A binder for this site on 2-amino-4-hydroxy-6-hydroxymethyldihydropteridine pyrophosphokinase from Planctomycetota had to satisfy the backbone of an exposed β-strand while accommodating the mixture of hydrophobic, polar and charged side chains around it. Nothing was measured experimentally; all structures and binding effects were computed.

Target sequence: MPRTLVSLGSNLGDAATVFDAAIEKLRRLARGGLLQVSRRHRTEPIGGPPGQAAFLNAVVGFETTLPPDRLLAALQGVEAAHDRQRPERWAARTLDLDLLLYGDEVIDQPGLRVPHPRMTFRPFVLGPAVEIAADWPHPETGQTLGELWERLRSGDDGLLLLGDDNGVVRRWVGEIRSSVTINDASAKAPRLTIDAQPTSAQPGPGDTPPSGPRLALSDCAPEHWRDEVLAALDCVWPTGPR

Starting 73-residue binder: GYEPVKDPEQKRRMRRALRRFLRRQFGFDDEEFEEYMKGMVLFRNPDTGDFMAFNTDAGISFYLAKDFDDSED

The two are predicted to dock like this:
């Protein structure tokens, strides 16, 4: 029976009530009616002015009989039901549910990507996840979530770039985050790899994806690449005033 | 809200479900399970009938629906 991991995120304000309601709905998706929930972590917004609302984050683990596409649709339904219950419509988003892992499956379909493409470099996801799933292998890297968490925290400082042949990502890093060191190919255990190689289901001949936290730009729409790079850098090397 | 479970039968039901879950998901043997349960406190919400277990050492919660499956494998 496959176990799944789901991340929960919410703006503070009413976040404890939001999490309680979400957990109640998620329990209905769990075989046997049992959920495991990490601690609830307060996280500061990455970047931006002081005084922004912080987030509450947690990770939930449960067994499910739903196939991955049905599970994702159910998670989206929980988010939608929460949005309908809010009294004001353009207020800050108050509940995010992300499908992180589904057993050992790797799925890449329109609208359904498992493992979640951003989970390996987000401390507000990995931190709670390792509390309940540290020994769970991430199926694309072959490392456990605990090993990924350790690499994110304690790996070689600096960014490894793959496939940035025209230097575009290097230029963006230099313009936006000049304090981030870009390591050469000899880096053994980078804290973050940005992989700018072309869209492909398989690595090219002779290429092996590096282990560790990784942003693959092929998982992102090209018009969003710059923002995705910046967000990943902010996860690993935050610049906030705190 | 959640109140301590006093009913021994409910405690046994919750322990069975937790044992099965921890064995299946983490490979706990009986010794590991009993050690983990030393830090566990068990609660029931009388308004909803739902249950919750909290491991005070780990800070980890388990939520169990009022009709949760406590069958043995």
């Amino acid at each position: 029976m496959p176990r799944t991991l789901v991340s929960l995120g919410s703006n503070l304000g009413d976040a404890a009530t939001v999490f309680d309601a979400a957990i109640e709905k998620l329990r209905r998706l769990a075989r046997g009616g049992l959920l495991q929930v990490s601690r609830r972590h307060r996280t500061e917004p990455i970047g931006g002015p002081p005084g922004q609302a912080a987030f509450l984050n947690a990770v939930v683990g449960f067994e499910t009989t739903l196939p991955p596409d049905r599970l994702l649709a159910a998670l989206q339904g929980v988010e939608a039901a929460h949005d309908r219950q809010r009294p004001e419509r353009w207020a800050a988003r108050t509940l995010d549910l992300d499908l992180l892992l589904y057993g050992d499956e790797v799925i890449d379909q329109p609208g359904l990507r498992v493992p979640h493409p951003r989970m390996t470099f987000r401390p507000f996801v990995l931190g709670p996840a390792v509390e309940i799933a540290a020994d769970w292998p991430h199926p694309e890297t072959g490392q456990t979530l605990g090993e990924l968490w350790e690499r994110l925290r304690s790996g070689d400082d600096g960014l490894l770039l793959l496939g940035d042949d025209n230097g575009v990502v290097r230029r963006w890093v230099g313009e936006i985050r000049s304090s981030v060191t870009i390591n050469d190919a000899s880096a053994k255990a980078p804290r973050l790899t940005i992989d700018a190689q072309p869209t492909s289901a398989q690595p090219g001949p002779g290429d092996t994806p590096p282990s560790g936290p990784r942003l693959a730009l092929s998982d992102c729409a090209p018009e969003h690449w710059r923002d995705e790079v910046l967000a990943a850098l902010d996860c690993v090397w935050p610049t906030g005033p705190r | 809200g959640y109140e301590p479970v006093k009913d021994p039968e409910q405690k046994r039901r919750m322990r069975r479900a937790l044992r099965r879950f921890l064995r299946r998901q983490f490979g706990f043997d009986d010794e590991e399970f009993e050690e983990y349960m030393k830090g566990m406190v068990l609660f029931r919400n009388p308004d909803t009938g739902d249950f919750m277990a909290f491991n005070t050492d780990a800070g980890i919660s388990f939520y169990l629906a009022k009709d949760f499956d406590d069958s043995e494998d």

In the starting model, the binder's third strand paired with the target through backbone hydrogen bonds, from binder S61 and Y63 to target V37 and L35. The binder's first helix lay against target R3, L34, Q36, E63 and I132, and binder R24 and D50 formed salt bridges with target E63 and R27, respectively. Each mutant carried one edit to the running best and was compared with it.

Computed for G59→Q was much weaker binding to the target. Binder G59, in the third strand, had only grazed target R39, and the mutant could not be placed reliably on the target. Glycine may have supplied a backbone shape or clearance that glutamine could not. The edit was discarded.

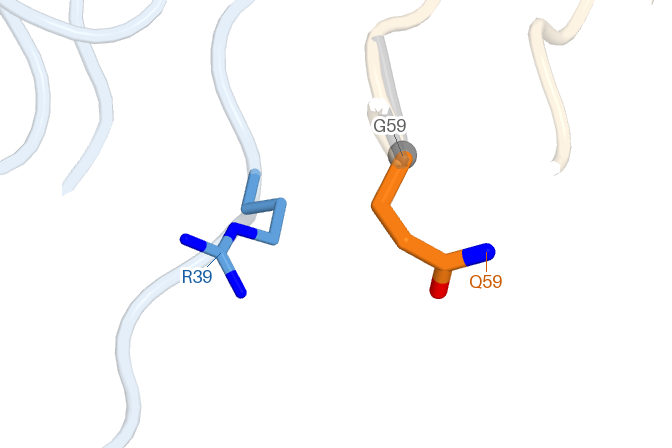
G59→Q near target R39, with the old side chain in gray, the new one in orange and target residues in blue. In every panel, a dashed line is a polar contact in that particular model; a bond that most other predictions lack is treated as absent in the text.

On this prediction, V41→K would make binding stronger. Neither valine nor lysine at this position in the binder's first strand kept up any contact with the target, so the contacts did not explain the gain. The mutant became the running best.

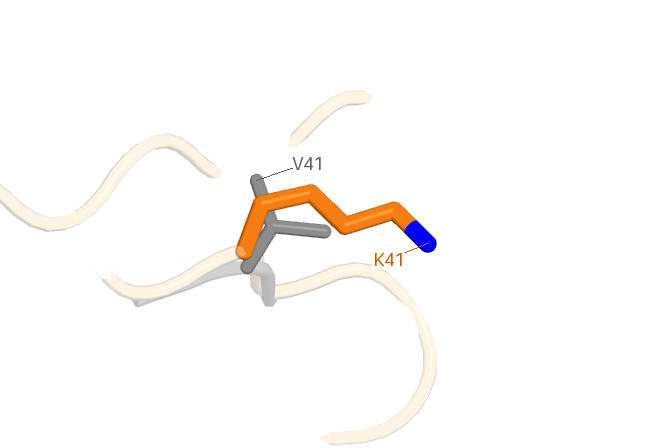
V41→K, with no target residue near enough to be drawn.

By the model's reckoning, the Y63→K variant was a far weaker binder than the running best. Binder Y63 had rested against target I23 and V37 while its backbone paired with target L35. With lysine, no dependable binding arrangement emerged. A flexible, charged chain was presumably a poor substitute for an aromatic ring on this hydrophobic patch, and tyrosine stayed.

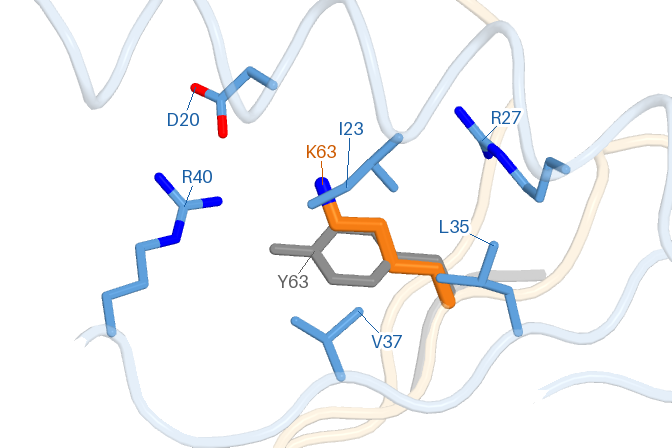
Y63→K laid onto the earlier design's pose, with target D20, I23, R27, L35, V37 and R40.

Carrying A65→S, the binder was predicted to bind like the running best. This loop residue, just past the third strand, made a backbone hydrogen bond to target G33 as either alanine or serine. The added hydroxyl found no partner on the target, and alanine was retained.

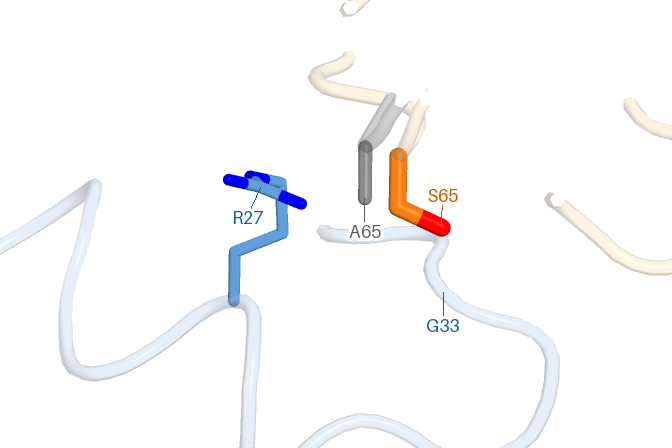
A65→S beside target R27 and G33.

The calculation for Q25→N gave tighter binding to the target. In the binder's first helix, glutamine had hydrogen-bonded to target R3 and E63. Asparagine gave up the bond to R3 but still touched it, and both lay against and bonded to target E63. The shorter amide may have fitted this space more economically. The edit was carried forward.

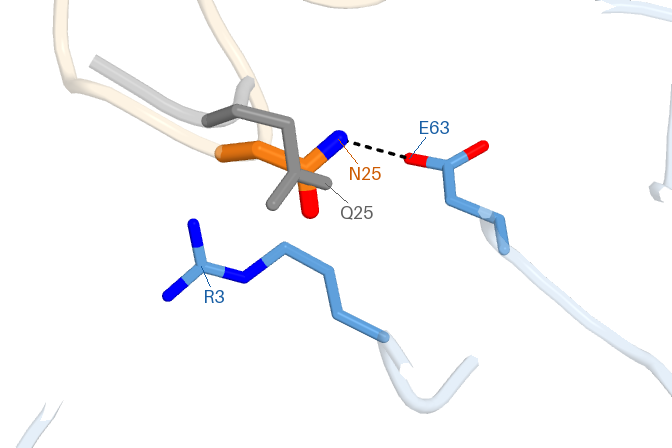
Q25→N beside target R3 and E63.

According to the prediction, A58→S would strengthen binding. In the binder loop leading into the third strand, both residues made the same backbone hydrogen bond to target R39. Serine may have suited the loop better, but no new contact accounted for the gain. The edit joined the running best.

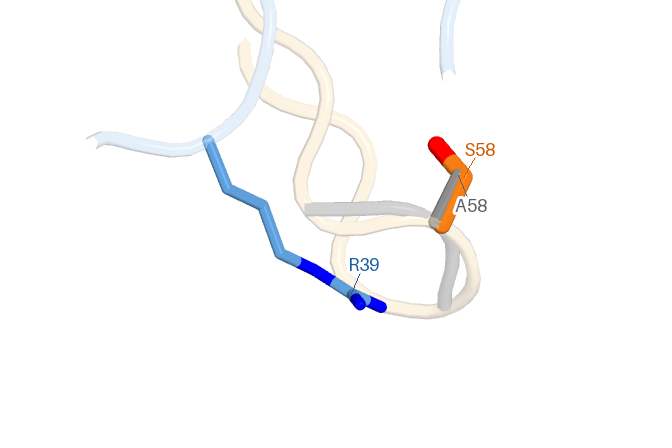
A58→S beside target R39.

The model rated the F62→S variant a much weaker binder than the running best. The phenylalanine, in the binder's third strand, had covered target Q36, whereas serine touched target L34. Binder F26 also lost contact with Q36, and contact with target R27 passed from binder A65 to Y63. Removing the ring probably unsettled the surrounding packing, and the edit was dropped.

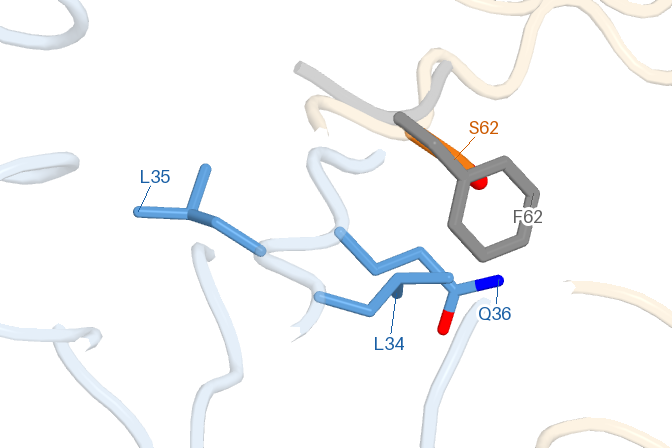
F62→S with target L34, L35 and Q36.

With F21→M, the binder was expected to bind far worse than the running best. Binder F21, in the first helix, had lain against target L34, Q36 and E63. Methionine kept L34 and Q36 but not E63, and the hydrogen bond from binder N25 to target E63 disappeared. A rigid, flat ring seemed to seat the helix better than a flexible chain, so phenylalanine remained.

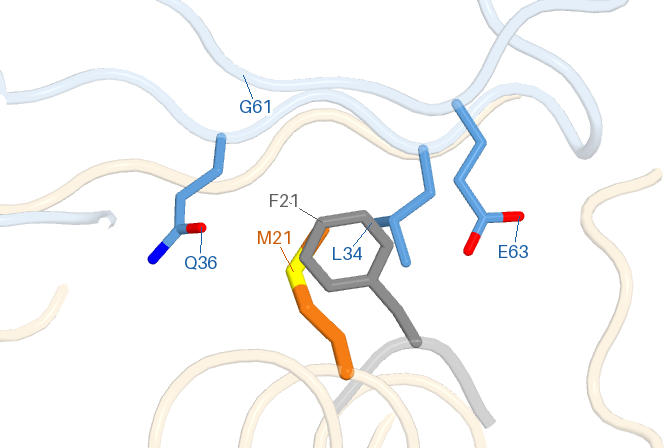
F21→M with target L34, Q36, G61 and E63.

Computed for D57→E was essentially unaltered binding. Both acids at this binder loop position made only glancing contact with target R39, and the extra methylene produced no salt bridge. Aspartate was kept.

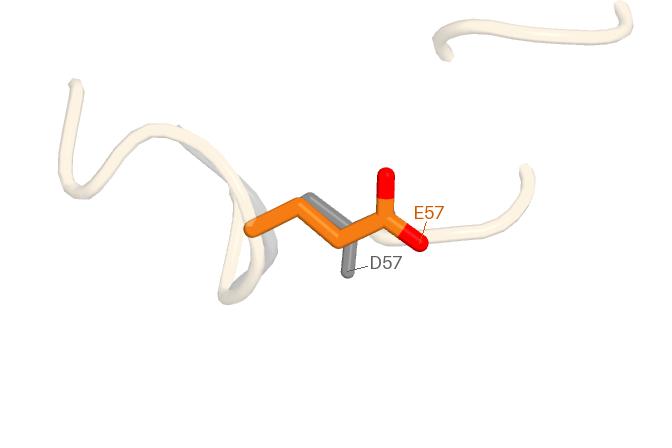
D57→E, with no target residue within drawing range.

On this prediction, A65→S, now made in the updated binder, would leave binding about the same. Alanine and serine each touched target R27 and held the backbone hydrogen bond to target G33. Either small residue again appeared adequate, and alanine stayed.

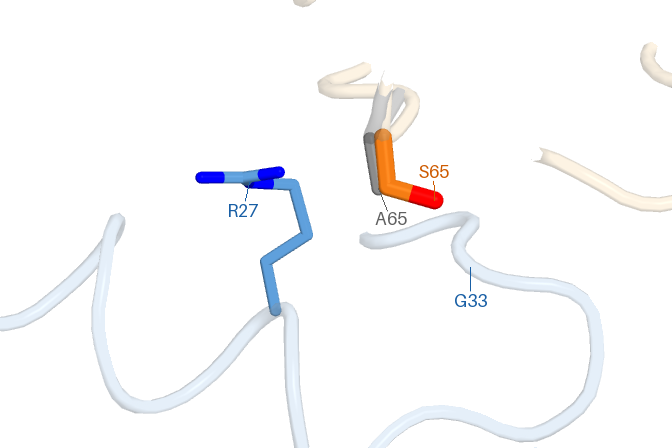
A65→S in the updated binder, beside target R27 and G33.

By the model's estimate, the A17→Y variant was a far weaker binder than the running best. Alanine, in the binder's first helix, had scarcely reached target L34, and tyrosine made fuller contact with it. However, binder N25 lost its contact with target R3 and its hydrogen bond to target E63, and binder I60 left target Q36. The bulky ring probably displaced the helix, at a cost exceeding any local gain. The edit was not kept.

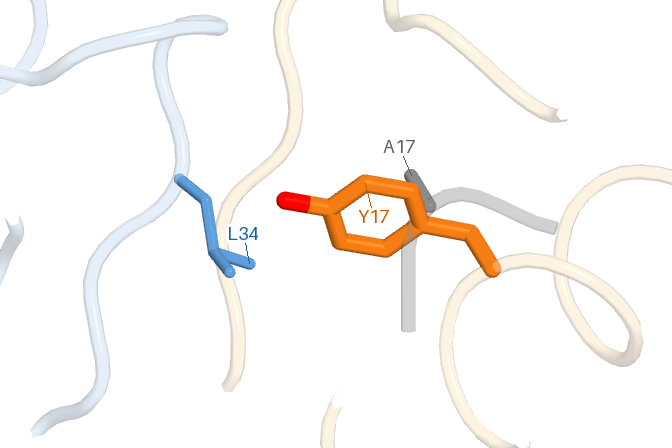
A17→Y beside target L34.

Carrying I60→H, the binder was predicted to bind much worse than the running best. Isoleucine, in the third strand, had nestled among target Q36, S38, E131 and I132. Histidine still touched E131 and I132 and hydrogen-bonded to the backbone of E131, but lost Q36 and S38. The new bond apparently did not repay the loss of a branched hydrophobic fit, and isoleucine was retained.

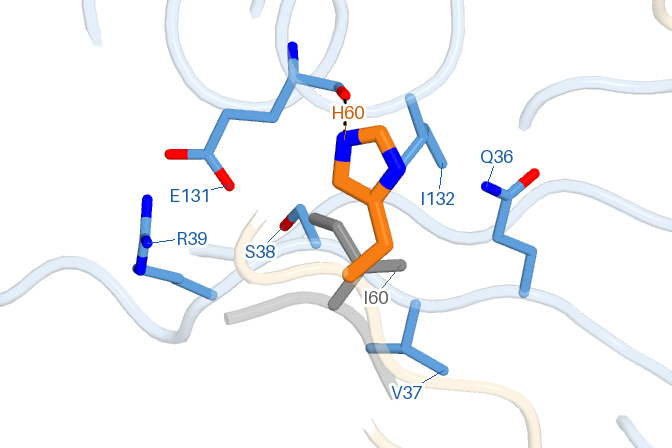
I60→H with target Q36, V37, S38, R39, E131 and I132.

The computed result for F26→N was tighter binding to the target. The phenylalanine, in the binder's first helix, had leaned on target R3, Q36 and I132. Asparagine instead hydrogen-bonded to Q36 and to the backbone of I132. Elsewhere, binder I60 lost contact with Q36, and binder D50 no longer lay near the like charge of target E24. An amide plausibly suited these polar groups better than a ring that could only cover them. This mutant became the running best.

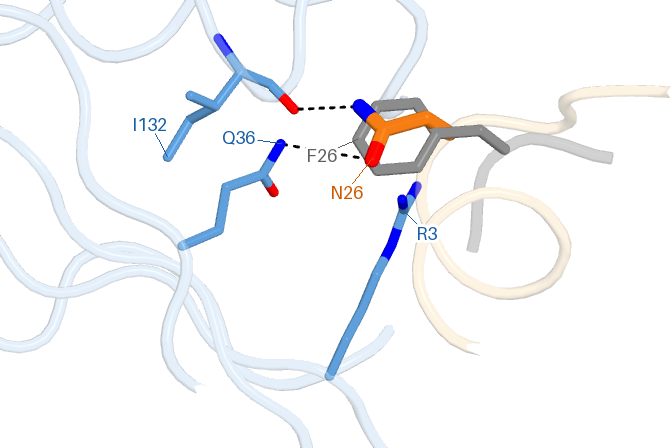
F26→N with target R3, Q36 and I132.

As predicted, M52→L would make binding little different. Neither hydrophobic residue at this position in the binder's second strand engaged the target consistently, and methionine was left in place.

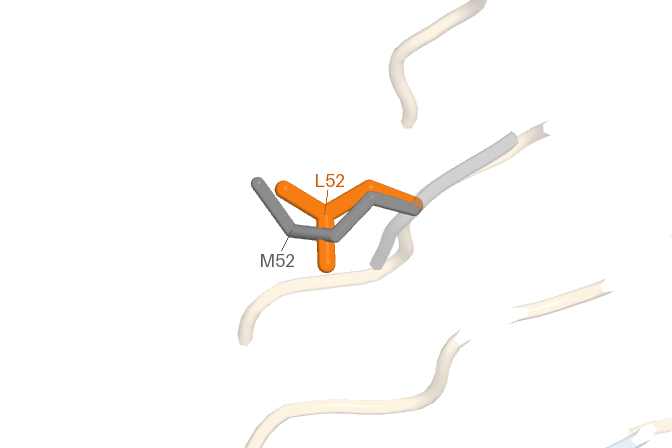
M52→L, with no target residue close enough to appear.

By the model's reckoning, the Y63→W variant was about as good a binder as the running best. Tryptophan preserved the contacts with target I23 and V37 and the backbone pairing with target L35, although binder I60 lost touch with target E131. Together with the lysine mutant, this suggested that the patch needed a broad hydrophobic face, which either ring could supply. Tyrosine was kept.

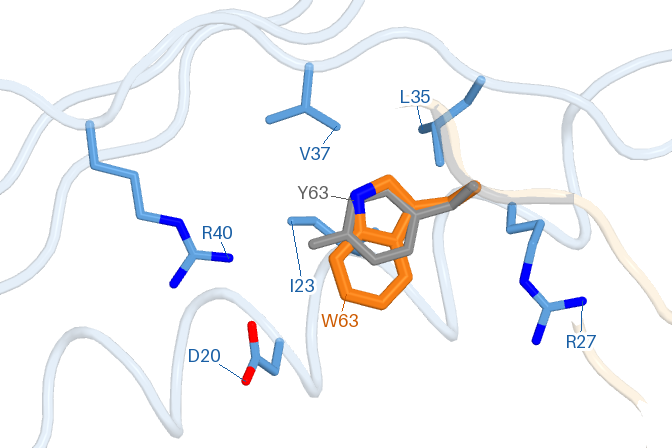
Y63→W with target D20, I23, R27, L35, V37 and R40.

With D50→E, the binder was expected to bind much like the running best. Both acids, in the binder's second strand, formed a salt bridge with target R27. The longer glutamate also lay along that arginine but approached the negative charge of target E24, and these effects may have cancelled. Aspartate stayed.

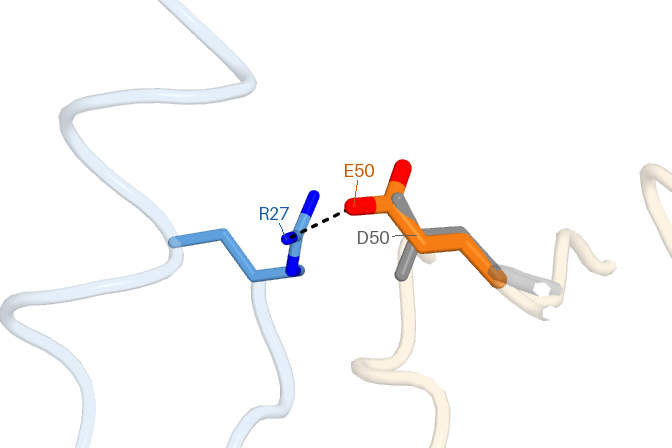
D50→E beside target R27.

Computed for N25→Y was roughly unchanged binding. Tyrosine at this helix position kept the contact and backbone hydrogen bond with target R3, reached target Q36, G61, F62 and W136, and bonded to the backbone of target T4. It lost asparagine's contact and hydrogen bond with target E63. Broader packing apparently only balanced that loss, which also showed that small size alone could not explain asparagine's advantage over glutamine. The edit was not adopted.

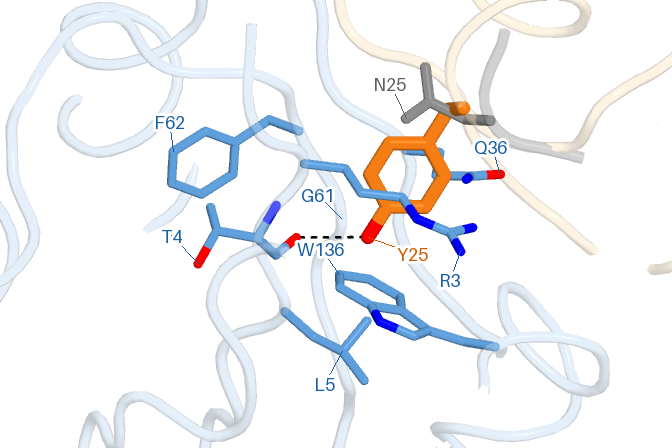
N25→Y with target R3, T4, L5, Q36, G61, F62 and W136.

The best design overall carried Q25→N/F26→N/V41→K/A58→S. It was predicted to bind far better than the starting design, with a confidently modelled interface.

Final binder sequence: GYEPVKDPEQKRRMRRALRRFLRRNNGFDDEEFEEYMKGMKLFRNPDTGDFMAFNTDSGISFYLAKDFDDSED

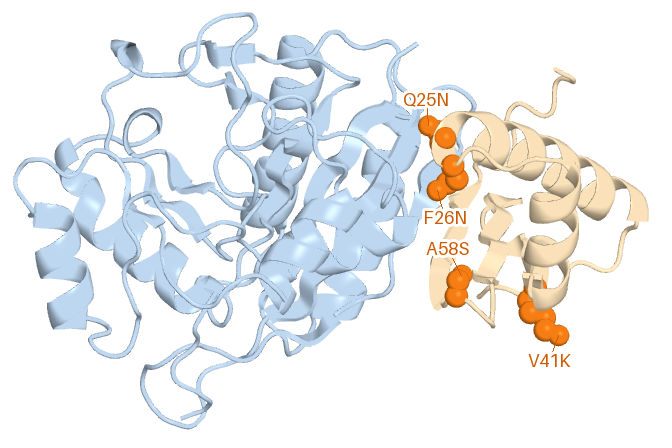
The final complex, with the target in pale blue, the binder in pale orange and side chains differing from the start as orange spheres.

The predictions favored a binder that paired its third strand with target L35 and V37 and kept well-fitted hydrophobic side chains around that pairing. These were a branched aliphatic residue at binder position 60 against target S38, E131 and I132, phenylalanines at binder 21 and 62 over the target's L34–Q36 stretch, and tyrosine or tryptophan at binder 63 on target I23 and V37.

At the polar margin, the predictions favored asparagine at binder 26, bonding to target Q36 and the I132 backbone, and asparagine at binder 25, facing target R3 and E63, where tyrosine served about equally. Either acid at binder 50 paired with target R27, and either alanine or serine suited binder 65. Lysine at binder 41 and serine at 58 were favored for reasons the contacts did not reveal. Binder R24, S61, L64 and D69 also held the final interface but were never varied.

The changes to avoid, on these predictions, were added bulk at binder 17 or 59, loss of the aromatic ring at 21, 62 or 63, and trading the hydrophobic fit at 60 for a hydrogen bond.